The binder covers a patch of strands and loops, with short stretches of helix at its edges, on retinoic acid receptor responder protein 2 isoform X1 from Bombina bombina. Lysines and arginines share this surface with exposed nonpolar side chains and a few acidic ones.

Target sequence: MKTVTISLWLIPMAFVLSVGSQRLTDLQKRALTSAVEDFHRKVNINNAYKPSPILKVQEMDLSDGKFVQLQFHMKQTGCKKQDRNKKNCRILRSGSAENCFACYVFQNGSNRDWIKQREYIDCLPEASLTLDQEGVRTQACKNLQEEKIHLIGVYSFQRSD

The starting design is a helical minibinder of 85 residues: NLSEEEKEKKLKNIIFKMNNLKDRLELAEQSYIQFLQEVAEQAGEEPSEEQEDEREEFLEDVVDEVEEIIERSAELIEELFELLQ

The two are predicted to dock like this:
């Protein structure tokens, strides 16, 4: 289709952040990257998967950190796992899809860097996901959000009361 | 032979999955409309090869998503008919 041939993404490079509800903040991208990496670390995964679409995104401030929650699909591509970052890894029309639910608690580190402190990730085949399973995943992330952030005795980090 | 409670639970899951498919379709539509608007806003300029590749990949992803939604909808309709007989 040639009705639209648009170039000049030199200016839009600065405006990529304005592409609607699919635009993720830097912290949300970090969370998604972590979830994608965790997915591919599974020994039974042999193909590269692509996170598409991003179904739901939530970010909230905590007293001493941030909470990020994501729901997204992981769709199988024609590439092998080790090649997942290569160009032209196209989604397979007949490939499998997983429904992934992930949430993270980040704490502020030195130099304004965010440190992942707690995580939950659950990926289930889209076809087998039930309402009960969705409730379990939602509650797990709610529990993770509501837990106090504690570092027990082993770290240089301390809390004053 | 399913009890009435088991039938109700299966029906709730079918409705849950149908609502998820509806949400996915709305998202695909909104994403496609936004894509068309961005392309139209840049219609006086020739896209780079990278931009053409990104646009092609996006369109393939949208088509793949819609096709999947159609397939899953057909499967859910079959499940519904089996439950109601």
């Amino acid at each position: 289709m040639k009705t639209v041939t648009i170039s000049l993404w030199l200016i839009p490079m600065a405006f990529v952040l304005s592409v609607g509800s699919q635009r993720l903040t830097d912290l949300q991208k970090r969370a998604l990257t972590s979830a994608v990496e965790d997915f591919h670390r599974k020994v039974n995964i042999n193909n590269a998967y692509k996170p598409s679409p991003i179904l739901k995104v939530q970010e909230m401030d905590l007293s001493d950190g941030k909470f990020v929650q994501l729901q997204f699909h992981m769709k199988q591509t024609g590439c092998k796992k080790q090649d997942r970052n290569k160009k032209n890894c196209r989604i397979l029309r007949s490939g499998s899809a997983e429904n992934c639910f992930a949430c993270y608690v980040f704490q502020n580190g030195s130099n304004r860097d965010w440190i992942k402190q707690r995580e939950y990730i659950d990926c289930l085949p889209e076809a087998s996901l039930t309402l009960d399973q969705e409730g379990v995943r939602t509650q797990a992330c709610k529990n993770l959000q509501e837990e106090k952030i504690h570092l027990i005795g082993v770290y240089s980090f301390q809390r004053s009361d | 032979n399913l009890s009435e409670e088991e039938k109700e639970k299966k029906l709730k899951n079918i409705i849950f999955k149908m609502n998820n498919l509806k949400d996915r379709l709305e998202l695909a539509e909104q994403s496609y409309i936004q894509f068309l608007q961005e392309v139209a806003e840049q219609a006086g300029e020739e896209p780079s090869e990278e931009q053409e590749d990104e646009r092609e990949e996006f369109l393939e992803d949208v088509v793949d998503e819609v096709e999947e939604i159609i397939e899953r909808s057909a499967e859910l309709i079959e499940e519904l008919f089996e439950l109601l007989q």

The binder's first helix runs from target residues E126 to E134, across H73, L55 and P53, to V19. Its second helix faces target K50, K75, K87, R90 and R93. All structures and changes in binding described here come from computation, not experiment. Each variant is made from, and compared with, the best design so far, called the incumbent.

Do R55K, E65H and E67F together weaken or strengthen binding to the target?

Result: They weaken predicted binding greatly. In the incumbent's second helix, E65 rests against target P53 and forms a salt bridge with target K75, E67 pairs with target R93, and R55 has no lasting contact. The variant cannot be placed reliably on the target. Removing two acids that face basic residues is a plausible cause, though the edits cannot be judged separately.

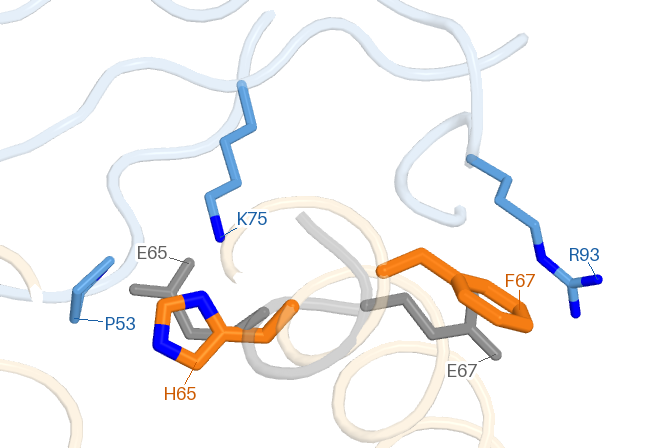
E65H and E67F are overlaid on the incumbent's pose near target P53, K75 and R93, with old side chains gray, new ones orange and target residues blue. The close-ups each come from a single predicted structure, whose polar contacts are dashed; some don't hold up in repeat predictions, and the text doesn't count them.

Does the variant with Q51I and E65Y lose affinity for the target?

Result: Yes, much of the predicted affinity is lost, and no dependable binding position emerges. Both edits lie in the second helix, where Q51 makes no steady contact. Suspicion therefore falls on E65Y, since a bulky, neutral tyrosine cannot replace the glutamate's salt bridge to target K75.

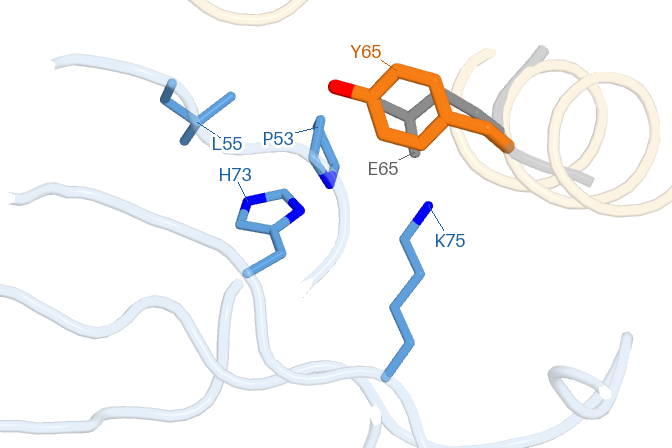
E65Y is overlaid on the incumbent's pose beside target P53, L55, H73 and K75.

Do K17W and P47F give the target a stronger partner than the incumbent?

Result: No, a far weaker one is predicted. K17, in the first helix, hydrogen-bonds to the backbone of target A127, while P47 sits in a binder loop with no regular target contact. The variant's placement is uncertain. A rigid tryptophan may be unable to make the flexible lysine's bond, or losing proline may alter the loop.

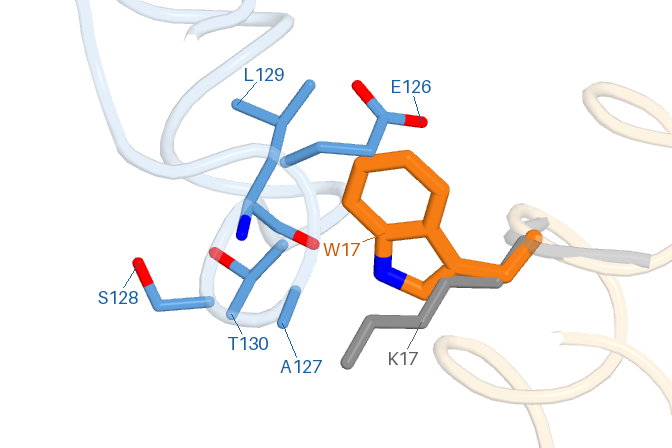
K17W is superimposed on the incumbent's pose next to target residues E126 to T130.

Does combining N13L, V39I and P47T weaken or strengthen binding?

Result: It weakens modelled binding sharply, leaving no trustworthy arrangement of the complex. Of the original residues, only N13 in the first helix engages the target, lying against T130 and hydrogen-bonding to the backbone of L131. Leucine is similar in size but has no polar group for that bond, which makes N13L the likeliest cause.

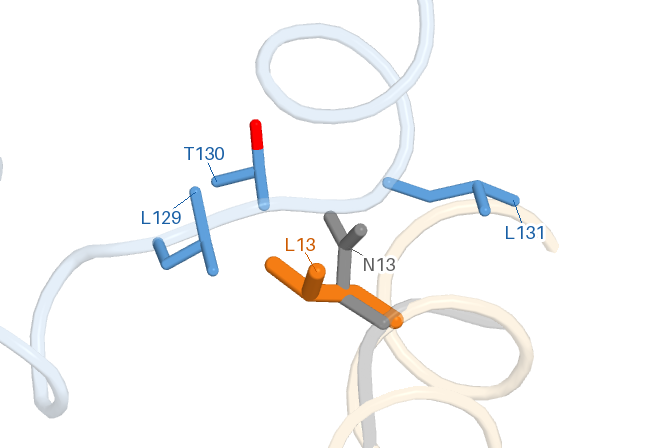
N13L is overlaid on the incumbent's pose with target L129, T130 and L131.

Does the variant carrying E45K, D64T and E65L lose affinity?

Result: Yes, the computed loss is large, and the binding position is unresolved. Binder loop residue E45 has no stable contact, and D64 only grazes target I91 and R93. Leucine at binder position 65 might still suit target P53, but it cannot pair with target K75, again suggesting that the glutamate's charge matters.

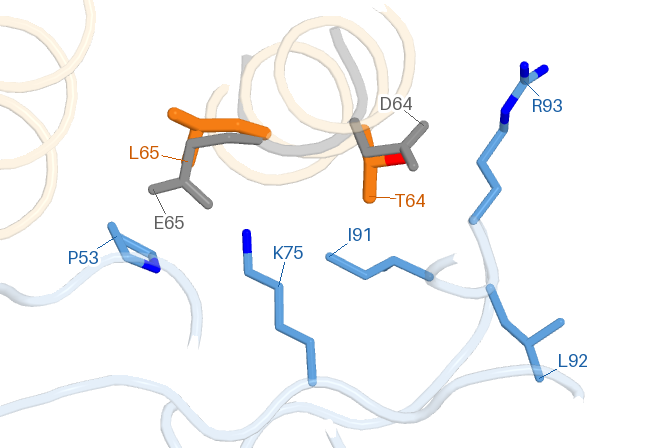
E65L and D64T are superimposed on the incumbent's pose near target P53, K75, I91 and R93.

Would D23H, S31L and Q51E make a stronger partner for the target?

Result: Yes, a stronger partner is predicted, and it becomes the incumbent. None of the old side chains has a steady contact. Now, on the first helix, H23 lies against target L55 and hydrogen-bonds to its backbone, while L31 meets target Q22. Binder E51 stays unengaged, so the longer reach of the two first-helix residues probably explains the gain. The binder also shifts, bringing its E57 against target R90 and its D64 against target R93, while its E68 loses a salt bridge to target K75.

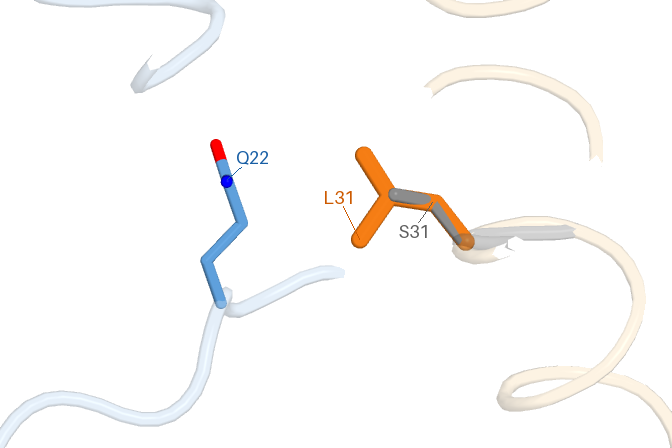
S31L is shown beside target Q22, with the old binder overlaid on the new pose.

Does P47L weaken or strengthen binding to the target?

Result: Neither; predicted binding is steady, and the edit is not kept. The binder moves, but neither proline nor leucine at this loop position holds onto the target. Proline thus seems dispensable, which points toward K17W and N13L in the earlier variants that also changed P47.

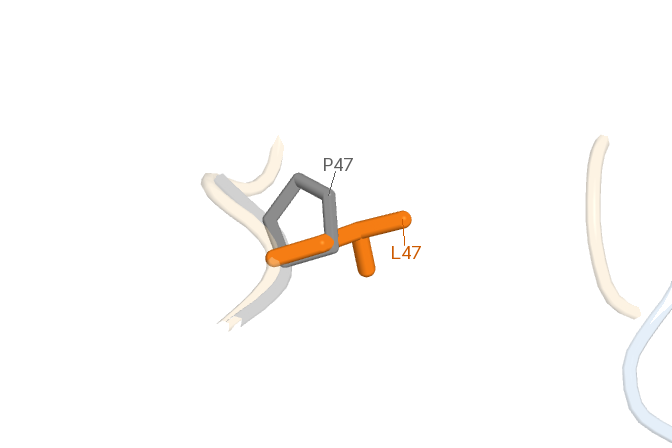
P47L is shown with the old binder overlaid on the new pose and no target residue near enough to draw.

Does the variant with L27V and R72Q lose affinity for the target?

Result: No, it gains predicted affinity and takes over as the incumbent. In the first helix, V27 touches target P53 and L55 as leucine did. In the second, Q72 brushes target E126, where arginine had no lasting contact. As the binder resettles, its R24 gives up a salt bridge to target E126 and leans on target L55, and its E68 again pairs with target K75. The smaller valine may allow a better fit, or removing a positive charge may suit this basic surface.

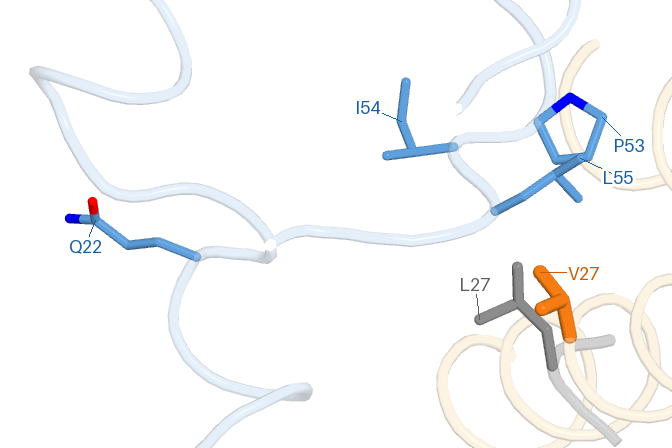
L27V is shown with target Q22, P53, I54 and L55.

Do F16N and F58E give the target a stronger partner than the incumbent?

Result: No, the expected partner is much weaker, with no reliable placement. F16 in the first helix nestles against target L129, T130, L131 and E134, and a small, polar asparagine is unlikely to replace that broad packing. Binder F58 has no steady target contact, although a charge there could disturb the binder's own fold.

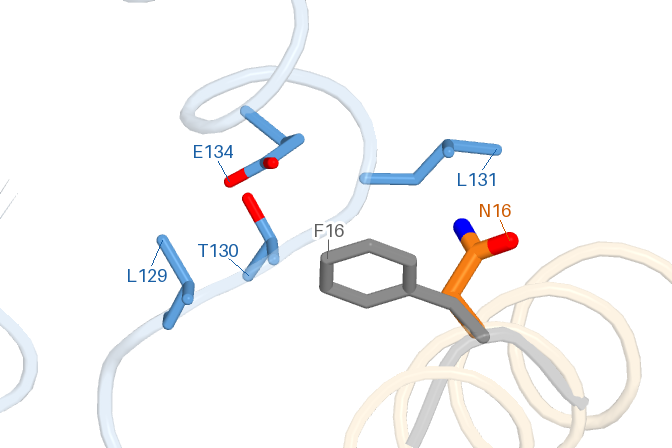
F16N is overlaid on the incumbent's pose among target L129, T130, L131 and E134.

Does E38D weaken or strengthen binding?

Result: Neither; computed binding holds level, and the incumbent stays. E38, late in the first helix, only skims target R23, whereas the shorter aspartate forms a salt bridge with it. An exposed ion pair may gain little because both partners are already well solvated by water.

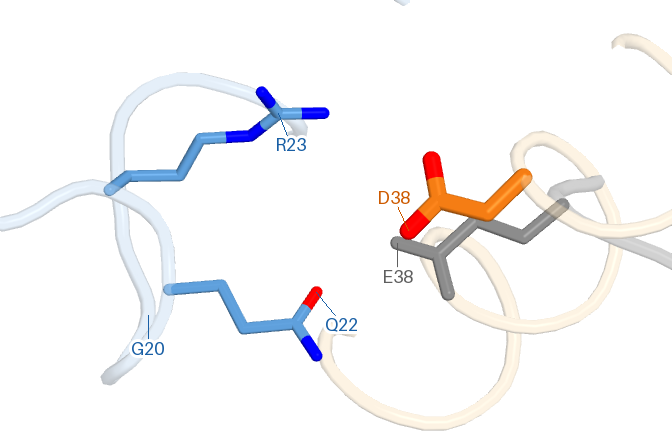
E38D is shown near target G20, Q22 and R23.

Does the variant with E38S and F58Y lose affinity?

Result: No, predicted affinity is preserved, though neither edit is carried forward. Serine drops the faint contact with target R23, and tyrosine in the second helix is no more engaged than phenylalanine. Binder position 38 appears tolerant of small polar residues.

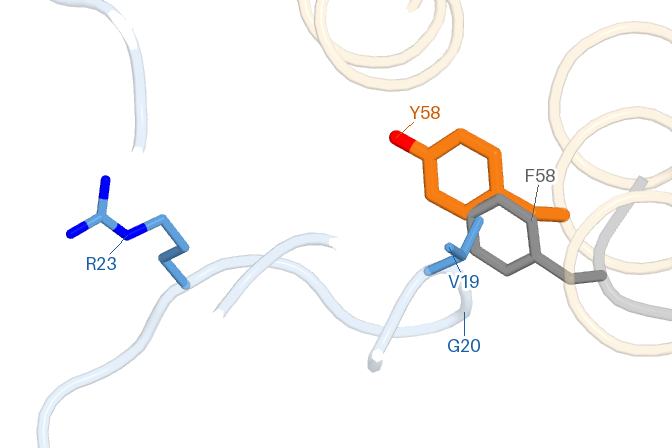
F58Y is shown with target V19, G20 and R23.

Would L31F, E65K and E68L make a stronger partner for the target?

Result: No, a far weaker one is modelled, and its position on the target is unclear. In the incumbent, L31 now only brushes target R23 and P53, while E65 and E68 both pair with target K75. The edits remove both acids and put a positive charge opposite that lysine, probably turning attraction into repulsion.

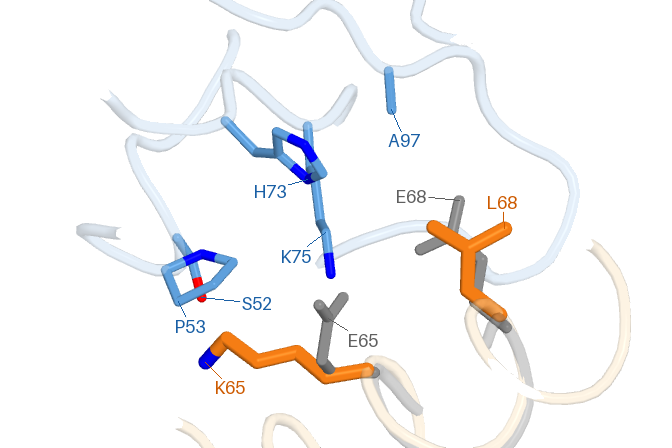
E65K and E68L are superimposed on the incumbent's pose near target P53, H73 and K75.

Do H23I and L31E weaken or strengthen binding to the target?

Result: Neither; predicted binding is about the same, so the incumbent remains. Binder I23 keeps the packing against target L55 without the backbone hydrogen bond, and E31 lightly touches target P53 and I54. Elsewhere, binder E65 slips off target P53 and E68 parts from target K75. Those contacts seem expendable here, and packing may be enough at position 23.

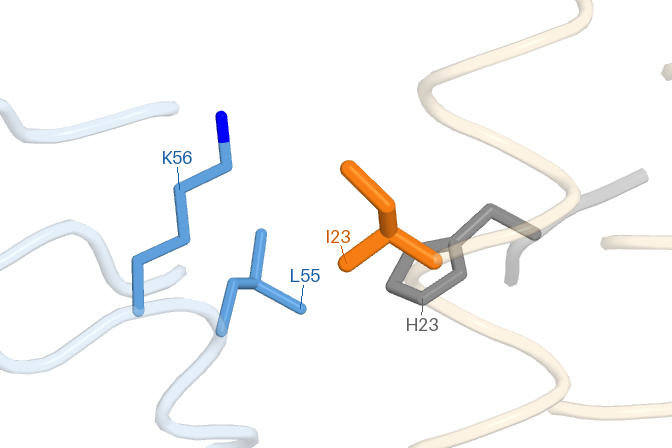
H23I is shown beside target L55 and K56.

Does the variant with E60Q and D64S lose affinity for the target?

Result: No, computed affinity is maintained, and the incumbent is unchanged. The second helix gives up salt bridges from E60 to target R90 and from D64 to target R93. The neutral replacements just graze target R90 and I91, while binder E68 settles against target K75. Binder E57 and E67 still pair with the two arginines, which may explain the tolerance.

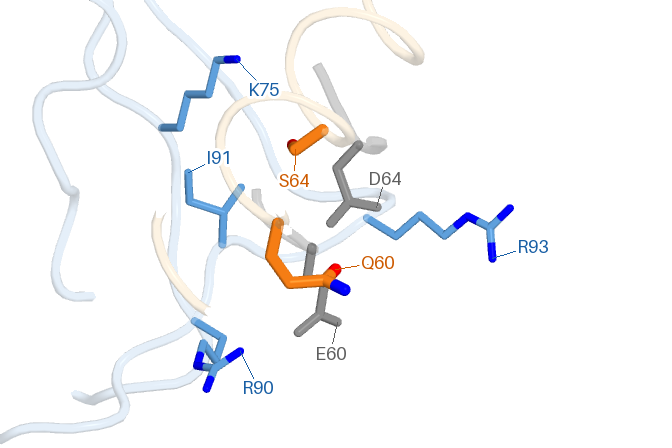
E60Q and D64S are shown with target K75, R90, I91 and R93.

Do K17Y, H23M and R24T give the target a stronger partner than the incumbent?

Result: No, a much weaker one is predicted. Along the first helix, Y17 lies against target E126 and A127 but lacks lysine's backbone hydrogen bond. M23 still meets target L55 and K56, and T24 still meets target L55 and H73. Binder E65 leaves target P53 and E68 loses its bridge to target K75, but the same losses are tolerated with H23I and L31E. The contacts do not settle the cause, though an aromatic residue at position 17 again accompanies a large drop.

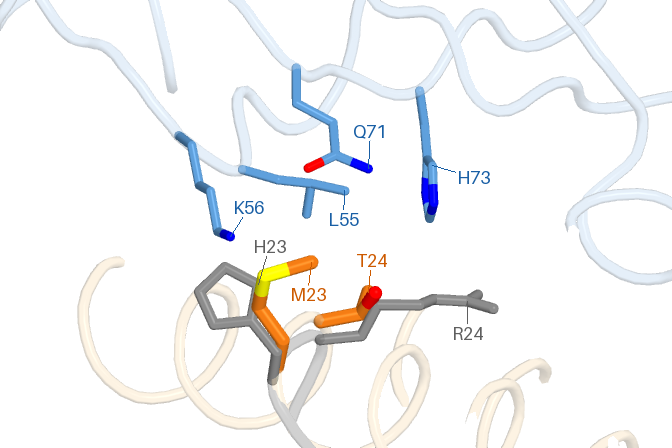
H23M and R24T are shown near target L55, K56, Q71 and H73, with the old binder overlaid on the new pose.

Does D64I weaken or strengthen binding?

Result: It strengthens predicted binding, and the variant becomes the incumbent. This second-helix position trades a salt bridge with target R93 for packing against target I91 and R93, and a shift brings binder E38 onto target V19. As the only edit, D64I earns the credit. Isoleucine probably covers the target's isoleucine and the nonpolar stem of its arginine better than aspartate or serine can.

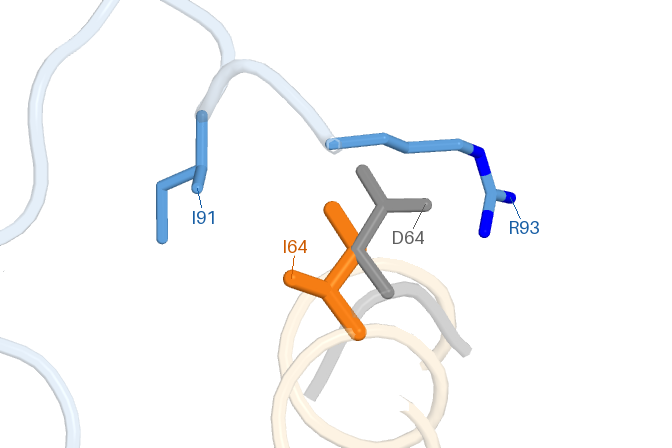
D64I is shown beside target I91 and R93.

Does the variant with H23D, V27L and D61Y lose affinity for the target?

Result: Yes, predicted affinity is lost, and the incumbent stands. Binder D23 gives up histidine's contacts with target L55 and K56, while L27 touches target P53 as well as L55. In the second helix, Y61 lies against target P53, abandoning aspartate's salt bridge to target K50 and its contact with target I91. Binder R24 also leaves target L55, and E57 loses its bridge to target R90. Any of the edits could contribute, as two undo parts of earlier gains and the third removes a matched charge.

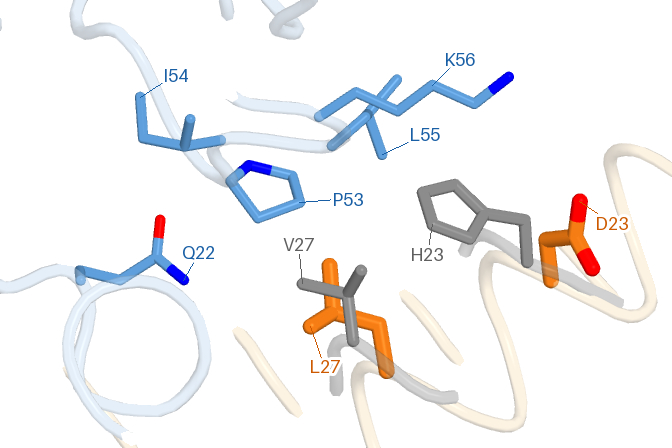
V27L and H23D are shown with target Q22, P53, I54, L55 and K56.

The best design overall carries D23H, L27V, S31L, Q51E, D64I and R72Q. It is predicted to bind far better than the starting design, and its interface is modelled with confidence.

Final sequence: NLSEEEKEKKLKNIIFKMNNLKHRLEVAEQLYIQFLQEVAEQAGEEPSEEEEDEREEFLEDVVIEVEEIIEQSAELIEELFELLQ

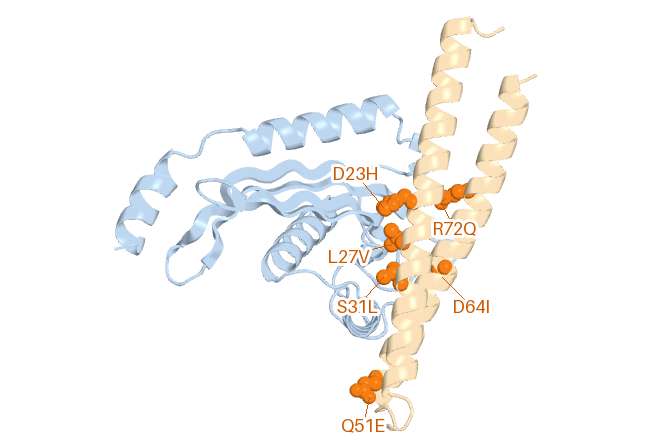
The final complex is shown with the target pale blue, the binder pale orange and the side chains that differ from the start as orange spheres.

What does this target want from a binder?

On the first helix, the predictions favor a large nonpolar side chain, F16, against target L129 to L131, flanked by N13 and K17, which hydrogen-bond to the target's backbone. Further along, they favor covering target L55 with histidine or isoleucine at position 23 and a compact valine at 27, alongside the retained R24. These preferences are inferred from variants with several edits each.

On the second helix, they favor acids facing the target's lysines, above all E65 opposite K75 and possibly D61 opposite K50. The best isolated preference is for nonpolar isoleucine at position 64, against target I91 and R93. Not every salt bridge matters: adding one at binder position 38 or removing one at 60 leaves predicted binding about level, and loop position 47 accepts leucine.

The predictions argue against losing the acid at binder position 65, placing an aromatic at 17, a nonpolar residue at 13 or a small polar one at 16, and, less firmly, returning to aspartate at 23.